Biochemist: The target is a CSD domain-containing protein, or one domain of it: MIKGTCKWFNATKGYGFIAVEGEDDVFVHISEVQKCGITLEEGAVVTFEKQVGNNGKQSACNLALAE

The starting design is an antibody Fv: VH: EVQLVQSGAEVKKPGSSVKVSCKASGGTLDRYTFSWVRQAPGQGLEWMGVIIFFVGATNYAQKFQGRVTITADESTSTAYMELSSLRSEDTAVYYCARSDEFSLNIVYWGQGTLVTVSS VL: NFMLTQPHSVSESPGKTVTISCTRSSGSITGAYFQWYQQRPGSAPTTVIYENTKRMSGVPDRFSGSIDSSSNSASLTISGLKTEDEADYYCQSADLLKKFNVFGGGTKLTVL

Backbone model:
Amino acid sequence: MIKGTCKWFNATKGYGFIAVEGEDDVFVHISEVQKCGITLEEGAVVTFEKQVGNNGKQSACNLALAE
Amino acid sequence: EVQLVQSGAEVKKPGSSVKVSCKASGGTLDRYTFSWVRQAPGQGLEWMGVIIFFVGATNYAQKFQGRVTITADESTSTAYMELSSLRSEDTAVYYCARSDEFSLNIVYWGQGTLVTVSS
Amino acid sequence: NFMLTQPHSVSESPGKTVTISCTRSSGSITGAYFQWYQQRPGSAPTTVIYENTKRMSGVPDRFSGSIDSSSNSASLTISGLKTEDEADYYCQSADLLKKFNVFGGGTKLTVL
Repeated sequence: MIKGTCKWFNATKGYGFIAVEGEDDVFVHISEVQKCGITLEEGAVVTFEKQVGNNGKQSACNLALAE
Repeated sequence: EVQLVQSGAEVKKPGSSVKVSCKASGGTLDRYTFSWVRQAPGQGLEWMGVIIFFVGATNYAQKFQGRVTITADESTSTAYMELSSLRSEDTAVYYCARSDEFSLNIVYWGQGTLVTVSS
Repeated sequence: NFMLTQPHSVSESPGKTVTISCTRSSGSITGAYFQWYQQRPGSAPTTVIYENTKRMSGVPDRFSGSIDSSSNSASLTISGLKTEDEADYYCQSADLLKKFNVFGGGTKLTVL
């Protein structure tokens, strides 16, 4: 389980990025945001897991707001 | 400004396959999506599928599922679309198209590739 | 899946204004961006409007785009019509969850 901060999220494009200290930004799709029933905005602190796409790019899954 | 340059026209027999290339000028593909769109003579635009580089995923229109494969070579900034089991109704101009950053918005178009399927 | 419905054809005189509609059959029009393309005979499509209202570089400001959530539609408006505007016009939007694109059926604009 990884902690990060939403760098930006555009709900009309359906994509965004989560910043992780000392690591590359992690991509997030609107489907993951909708699964956890949150509104994801710049600066939101979240917990998530990484999944790996076909080209080795990492994306977020099991997203939740951190308390 | 990006330019999308496609491979040349092809004449194919029914039952064969065609692979169309689309070379993007200027830089990496990893911020974009590339769609393939076809247009039969006298008809409208028909979306076939997309490759989403920033996720590493592909998705195809249900009509073409099982016949279309979209791939890319990032080292040459080239996307490919292969359509198998060709029929006469696959005669069309095939376009590649690129998005703006991190979206499915189709913004830039290739010049088109005519594929003629005849016996 | 949703459909985008455009009028088959529209016509208007030079110097006048035309509006081409694009109606989304299901789901909110505000859920994804709309694009508009112009296609002249024998040519590839070119983008005139992206992200609902933004003009592509080189597109005259007499081309404008809008959306209207009450009618669930997007519109392309061309003022000061010129004969060179005679073309087919297509709208496009996406289903962001299912990751597919949809084109409208196209509208033939005739400038009389």

How does it sit?

Structural biologist: All the structures and binding effects here are computed predictions, not laboratory measurements. Numbering is sequential along each chain; antibody residues carry VH or VL, and the rest are the target's.

CDR-H2 and CDR-H3 cover the target's aromatic patch of Trp8, Tyr15, Phe17 and Phe27. CDR-H3 and the VL loops surround Lys13, while CDR-L3 also reaches His29 and the helix bearing Ile30, Ser31 and Gln34.

Biochemist: VH Phe54 rests against target Tyr15 and Phe27, and VH Ser103 against Lys13. Would VH p.Phe54Gly + VH p.Ser103Arg mature affinity?

Structural biologist: No, predicted affinity erodes sharply from the start, and the mutant has no reliable placement. Glycine removes an aromatic ring and arginine brings positive charge near a lysine, so either could be responsible.

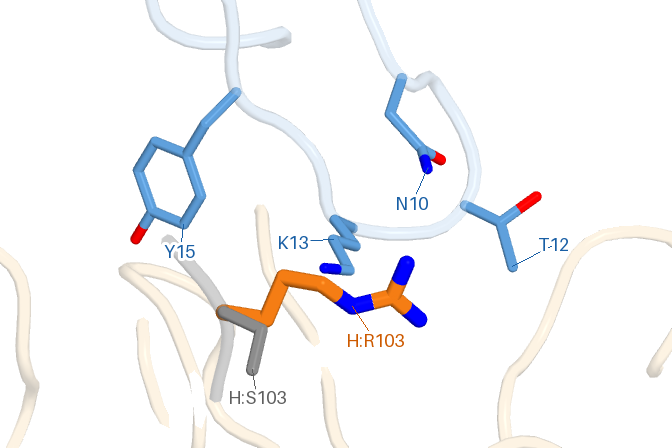
VH p.Ser103Arg overlaid on the earlier pose near target Asn10, Thr12, Lys13 and Tyr15, with the old side chain gray, the new orange and target residues blue. In every panel, a dashed line is a polar contact in that particular model; the discussion ignores those that don't recur across predictions.

Biochemist: VL Tyr33 lies against target Thr12 and, like VH Ser103, Lys13. Is VH p.Ser103Ala + VL p.Tyr33Ala tolerated?

Structural biologist: No, much of the predicted affinity is lost, and no convincing complex emerges. Removing the tyrosine ring may leave Lys13 unsupported, though the serine hydroxyl disappears too.

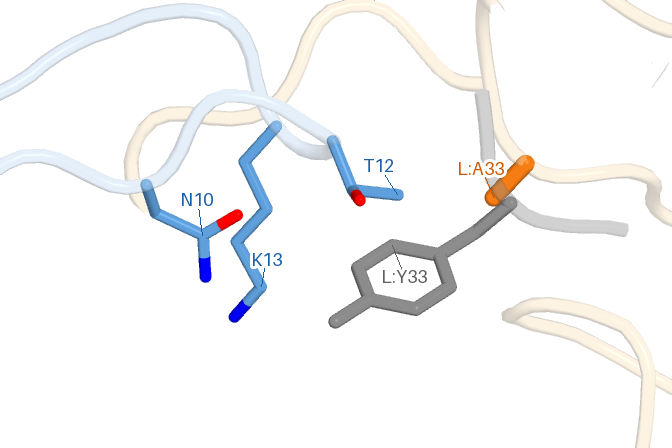
VL p.Tyr33Ala beside target Asn10, Thr12 and Lys13.

Biochemist: In CDR-H2, VH Val55 touches target Phe27, and the VH Gly56 backbone hydrogen-bonds to Asn54. What's VH p.Val55Leu + VH p.Gly56Ser likely to do?

Structural biologist: It is expected to diminish binding greatly. The docking is uncertain, so I can only suggest that added bulk or lost glycine flexibility disturbs the loop.

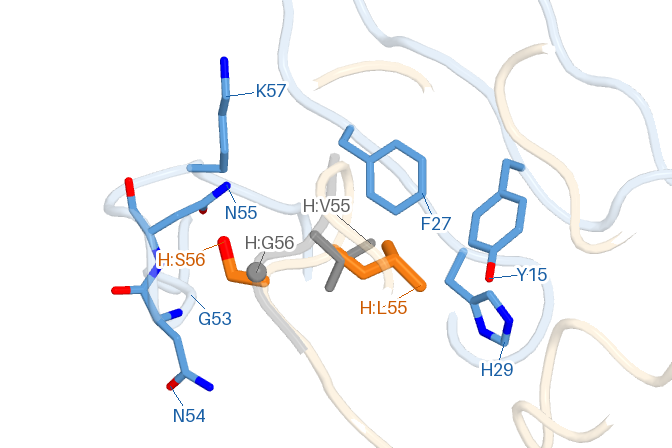
VH p.Val55Leu + VH p.Gly56Ser overlaid on the earlier pose near target Tyr15, Phe27 and Asn54.

Biochemist: How would you classify VH p.Ser103Val alone, at that CDR-H3 contact with target Lys13?

Structural biologist: Predicted binding is decreased. Valine touches Lys13 and Tyr15, but VL Leu96 loses its packing against Thr12 and Lys13. A branched side chain may unsettle the neighboring fit.

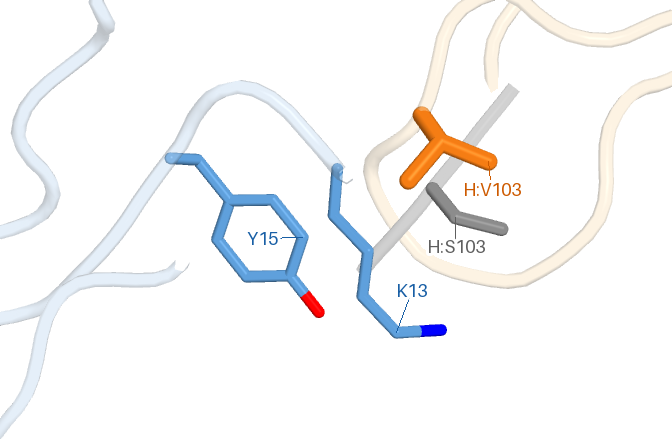
VH p.Ser103Val with target Lys13 and Tyr15.

Biochemist: VH Phe53 makes a backbone hydrogen bond to target Asn55, while VL Tyr33 covers Thr12 and Lys13. Is VH p.Phe53Tyr + VL p.Tyr33Thr an upgrade?

Structural biologist: No, it's a steep predicted downgrade with no dependable pose, so the start remains the incumbent. Threonine may be too small to replace the ring, but the added VH hydroxyl could also matter.

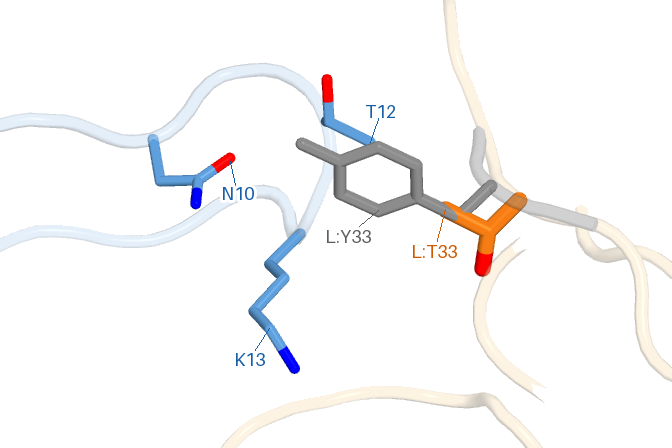
VL p.Tyr33Thr beside target Asn10, Thr12 and Lys13.

Biochemist: VL Leu96 touches target Thr12 and Lys13 and makes a backbone hydrogen bond to His29; VL Leu97 meets Ile30, Ser31 and Gln34. Would VL p.Leu96Val + VL p.Leu97Val mature affinity?

Structural biologist: Yes, modelled affinity improves, and this becomes the incumbent. VL Val96 keeps the hydrogen bond and sits against Lys13 and Gly14, while VL Val97 only grazes His29, Ile30 and Gln34. Shorter hydrophobic side chains may seat CDR-L3 better, though neither mutation can be credited alone.

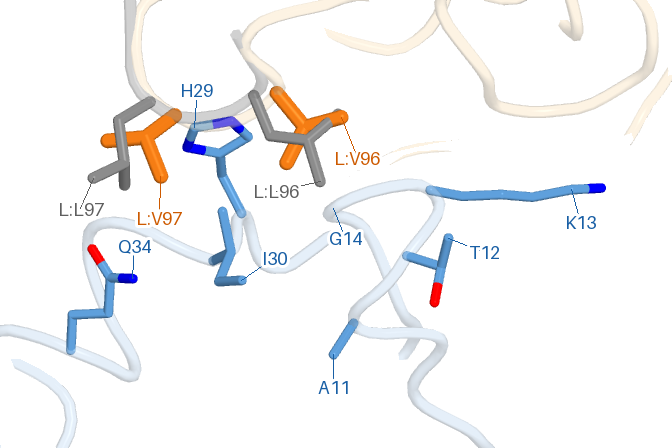
VL p.Leu96Val + VL p.Leu97Val with target Lys13, Gly14, His29, Ile30 and Gln34.

Biochemist: VH Val55 contacts target Phe27, and VL Tyr33 contacts Thr12 and Lys13. Is VH p.Val55Ile + VL p.Tyr33Leu tolerated?

Structural biologist: No, computed affinity falls. Isoleucine still reaches Phe27, but leucine retains only Thr12. Lys13 gains a salt bridge to VH Asp100 and loses its hydrogen bond to VH Glu101. The tyrosine may help organize that site, although this pair doesn't isolate it.

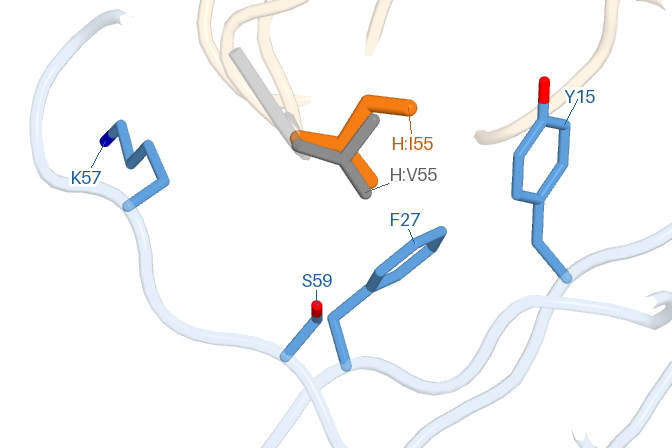
VH p.Val55Ile among target Tyr15, Phe27, Lys57 and Ser59.

Biochemist: VH Ala57 has no consistent partner, and VL Lys99 leans on target His29. How would you classify VH p.Ala57Ile + VL p.Lys99Tyr?

Structural biologist: Predicted binding is decreased. Isoleucine finds no lasting contact, while tyrosine touches Tyr15 and His29 and hydrogen-bonds to the latter. Those added contacts don't explain the decline.

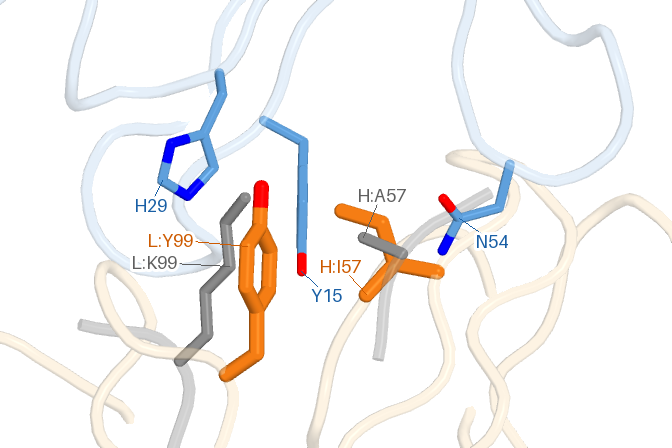
VH p.Ala57Ile + VL p.Lys99Tyr with target Tyr15, His29 and Asn54.

Biochemist: VH Gly56 bonds through its backbone to target Asn54, and VL Gly31 brushes Ala11 and Thr12. Is VH p.Gly56Ala + VL p.Gly31Arg an upgrade?

Structural biologist: No, it's a sideways move in the predictions, so the incumbent stays. Alanine trades hydrogen bonding for packing against Gly53, Asn54, Asn55 and Lys57, perhaps an even exchange. Arginine remains at the fringe.

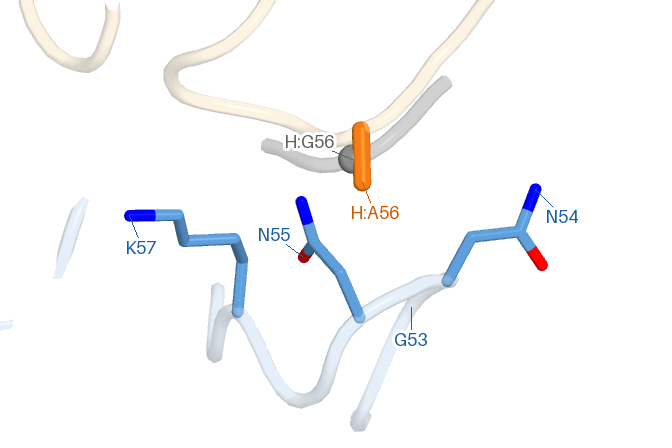
VH p.Gly56Ala beside target Gly53, Asn54, Asn55 and Lys57.

Biochemist: In CDR-H3, VH Glu101 makes a backbone hydrogen bond to target Lys13. Would VH p.Glu101Asp mature affinity?

Structural biologist: Yes, it is predicted to, and the mutation carries forward. Aspartate forms a salt bridge with Lys13, suggesting that the shorter side chain places its charge better. VL Val97 also settles against Ile30 and Gln34. In exchange, VH Phe54 leaves Tyr15, VH Phe102 leaves Trp8, and VH Gly56 loses its backbone-to-backbone bond with Asn54.

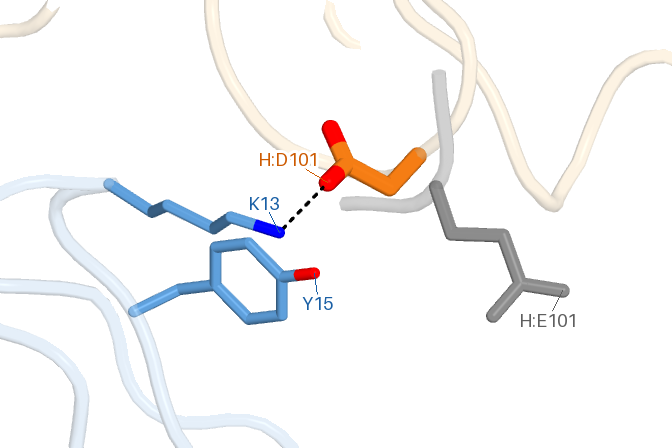
VH p.Glu101Asp with target Lys13 and Tyr15.

Biochemist: VL Glu51, in CDR-L2, also forms a salt bridge with target Lys13. Is VL p.Glu51Asp tolerated?

Structural biologist: No, predicted affinity drops. The bridge survives and VH Asp101 gains packing against Lys13, while VH Asp30 loses packing against Lys57. Glutamate's longer reach may suit this side of Lys13, but the contacts give no clear cause.

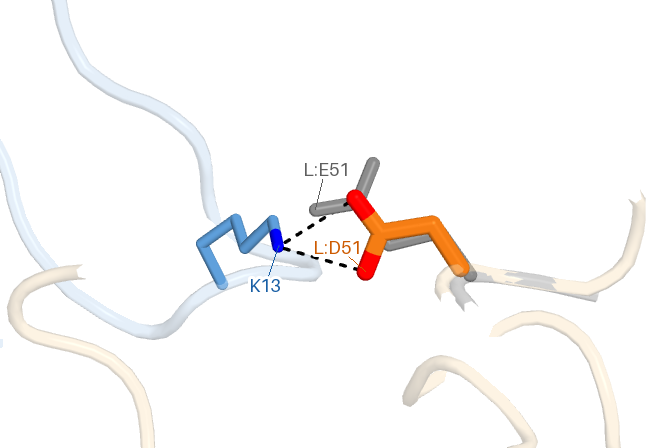
VL p.Glu51Asp beside target Lys13.

Biochemist: In CDR-H1, VH Asp30 lies against target Lys57 and pairs with its charge. What's VH p.Asp30Gly likely to do?

Structural biologist: Little or nothing to predicted binding, and the incumbent stands. Glycine holds no steady contact, so the salt bridge seems dispensable, perhaps because water solvates those charges about as well.

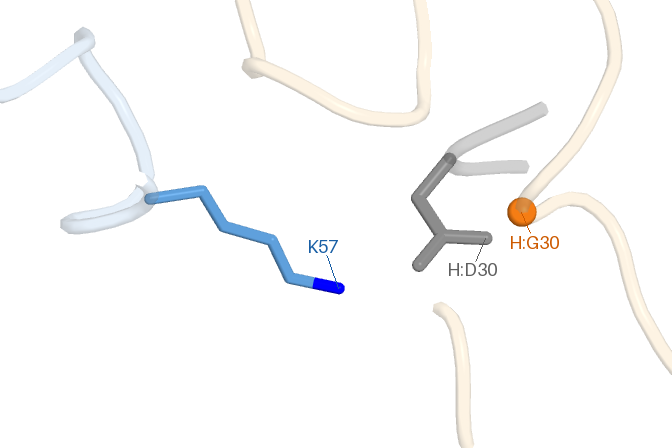
VH p.Asp30Gly beside target Lys57.

Biochemist: VH Gly56 now only skims target Asn54 and Asn55, while VH Asp101 bridges to Lys13. How would you classify VH p.Gly56Ile + VH p.Asp101Gln?

Structural biologist: Computed binding is decreased. Isoleucine meets Gly53 and Asn54, and VL Lys99 gains a hydrogen bond to Ser31, but glutamine merely brushes Tyr15. Losing the charge pair plausibly outweighs those gains, though isoleucine may contribute.

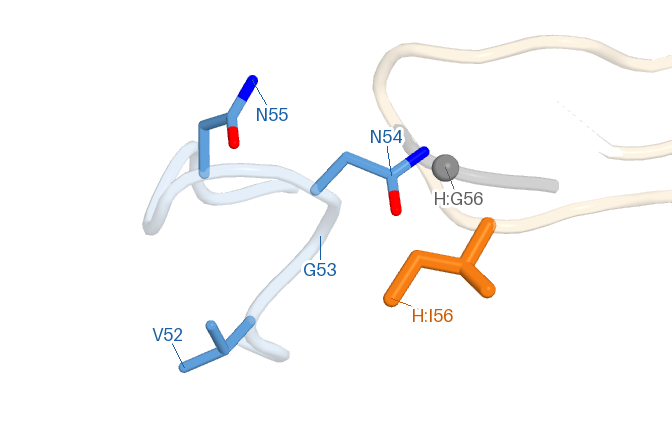
VH p.Gly56Ile with target Val52, Gly53, Asn54 and Asn55.

Biochemist: VH Ser103 adjoins target Lys13, and VL Thr30 grazes Thr12. Is VH p.Ser103Met + VL p.Thr30Asn an upgrade?

Structural biologist: No, it's a large predicted downgrade. Both new residues keep those contacts, but Lys13 loses its salt bridge to VH Asp101 and its packing with VL Tyr33. Crowding by methionine would fit the valine result at this position, although asparagine's share is unknown.

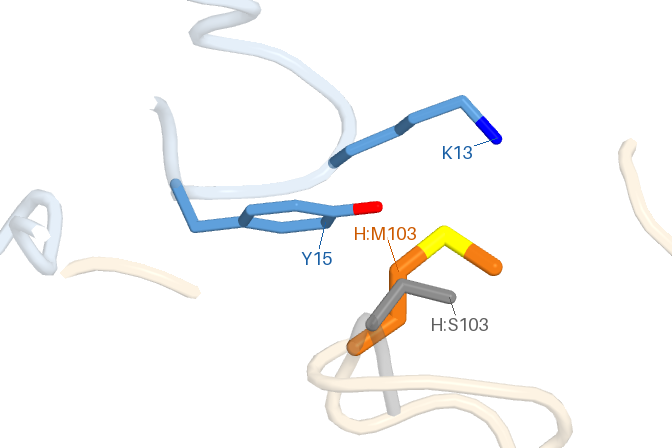
VH p.Ser103Met with target Lys13 and Tyr15.

Biochemist: VH Phe102 now covers target Tyr15, Phe17 and Phe27, and VL Gly31 brushes Ala11 and Thr12. Would VH p.Phe102Leu + VL p.Gly31Ser mature affinity?

Structural biologist: Yes, predicted affinity rises, and both mutations join the incumbent. Leucine keeps those aromatic partners and adds a backbone hydrogen bond to Tyr15, while VL Val96 picks up packing against Lys13. Serine stays peripheral. Leucine may let the backbone approach more closely, but the effects aren't separated.

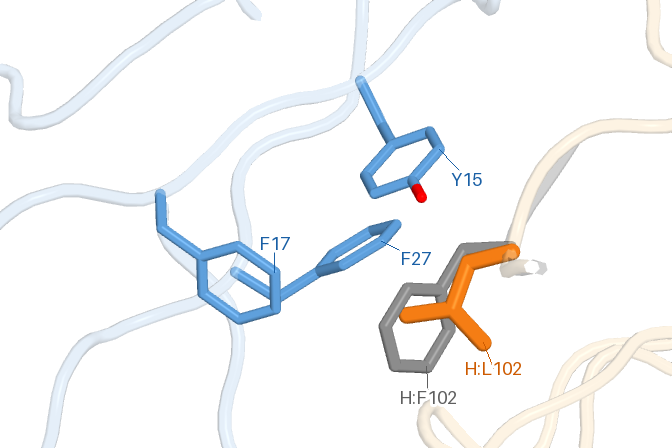
VH p.Phe102Leu against target Tyr15, Phe17 and Phe27.

Biochemist: VH Phe54 now contacts target Phe17, Phe27 and Lys57, and VL Val97 contacts Ile30 and Gln34. Is VH p.Phe54Leu + VL p.Val97Gly tolerated?

Structural biologist: Yes, with modelled affinity about unchanged, so the incumbent stays. Leucine keeps Phe17 and Phe27, while glycine only skims His29 and the helix. The VH Asp30 salt bridge goes, as does VL Val96's packing against Lys13. New contacts may compensate: VH Phe53 meets Lys57, VH Val55 meets Ser59, and VH Gly56 hydrogen-bonds to Asn54.

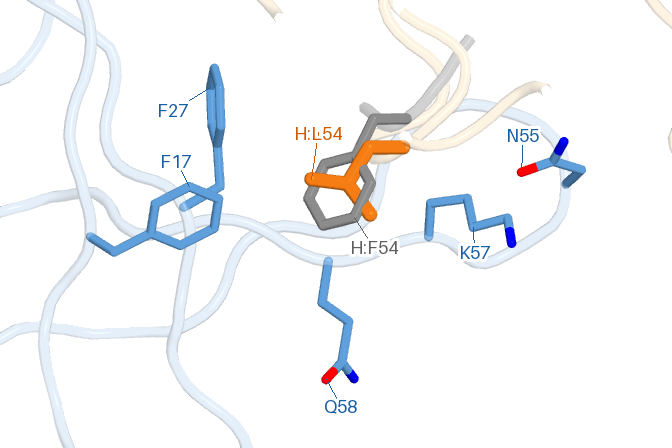
VH p.Phe54Leu near target Phe17, Phe27 and Lys57.

Biochemist: VH Asp101 pairs with target Lys13, and VH Leu102 covers the aromatic patch while bonding to Tyr15. What's VH p.Asp101Asn + VH p.Leu102Asp likely to do?

Structural biologist: It is expected to diminish binding severely. Asparagine only grazes Lys13 and Tyr15. The new aspartate touches Tyr15 and Phe27 but lacks the Phe17 contact and the hydrogen bond. VH Phe54 also leaves Lys57, and VL Val96 leaves Lys13. Moving negative charge from a lysine partner onto an aromatic surface probably costs at both sites.

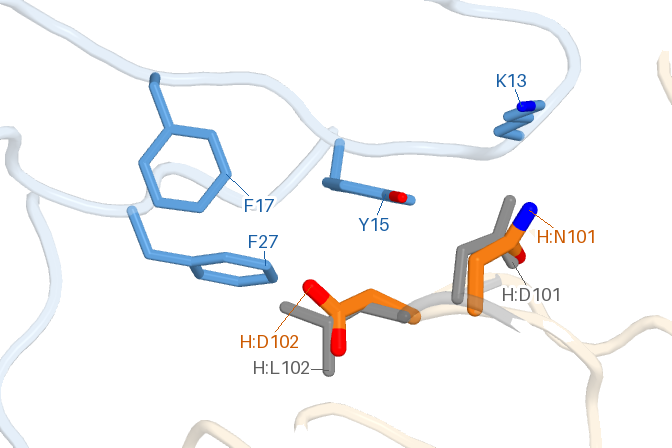
VH p.Asp101Asn + VH p.Leu102Asp with target Lys13, Tyr15, Phe17 and Phe27.

Biochemist: Which design ranks highest overall?

Structural biologist: The one carrying VH p.Glu101Asp + VH p.Phe102Leu + VL p.Gly31Ser + VL p.Leu96Val + VL p.Leu97Val. Its predicted binding is far better than the start's, and its interface is confidently modelled.

Its sequence is: VH: EVQLVQSGAEVKKPGSSVKVSCKASGGTLDRYTFSWVRQAPGQGLEWMGVIIFFVGATNYAQKFQGRVTITADESTSTAYMELSSLRSEDTAVYYCARSDDLSLNIVYWGQGTLVTVSS VL: NFMLTQPHSVSESPGKTVTISCTRSSGSITSAYFQWYQQRPGSAPTTVIYENTKRMSGVPDRFSGSIDSSSNSASLTISGLKTEDEADYYCQSADVVKKFNVFGGGTKLTVL

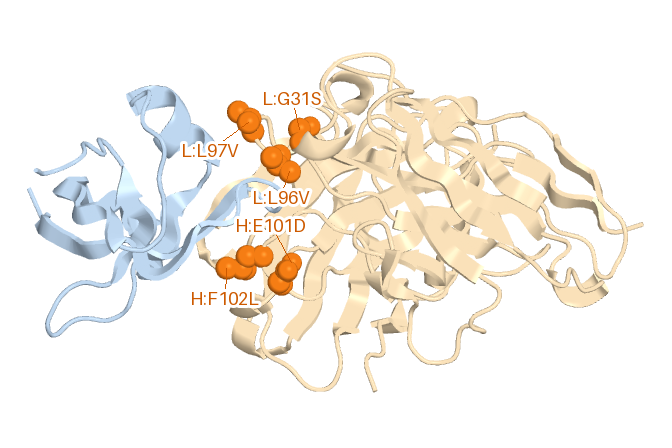
The whole final complex, with the target pale blue, the binder pale orange and side chains that differ from the start as orange spheres.

Biochemist: What does this target want from a binder?

Structural biologist: The predictions favor a snug, acidic site around target Lys13, with the short VH Asp101 and the longer VL Glu51 supplying charge, and the small VH Ser103 and aromatic VL Tyr33 alongside. Over Tyr15, Phe17 and Phe27, they favor hydrophobic residues: VH Leu102, VH Phe54 and VH Val55, with leucine apparently acceptable in place of that phenylalanine. Near His29 and the helix, they prefer the compact VL Val96 and VL Val97 to a pair of leucines, with VL Lys99 retained. The salt bridge to Lys57 appears optional.

They argue against enlarging VH Ser103 or shortening VL Glu51. From paired mutations only, and so less firmly, they also discourage neutralizing VH Asp101, removing the VL Tyr33 ring, enlarging VH Val55, or facing the target's aromatic patch with glycine or an acid.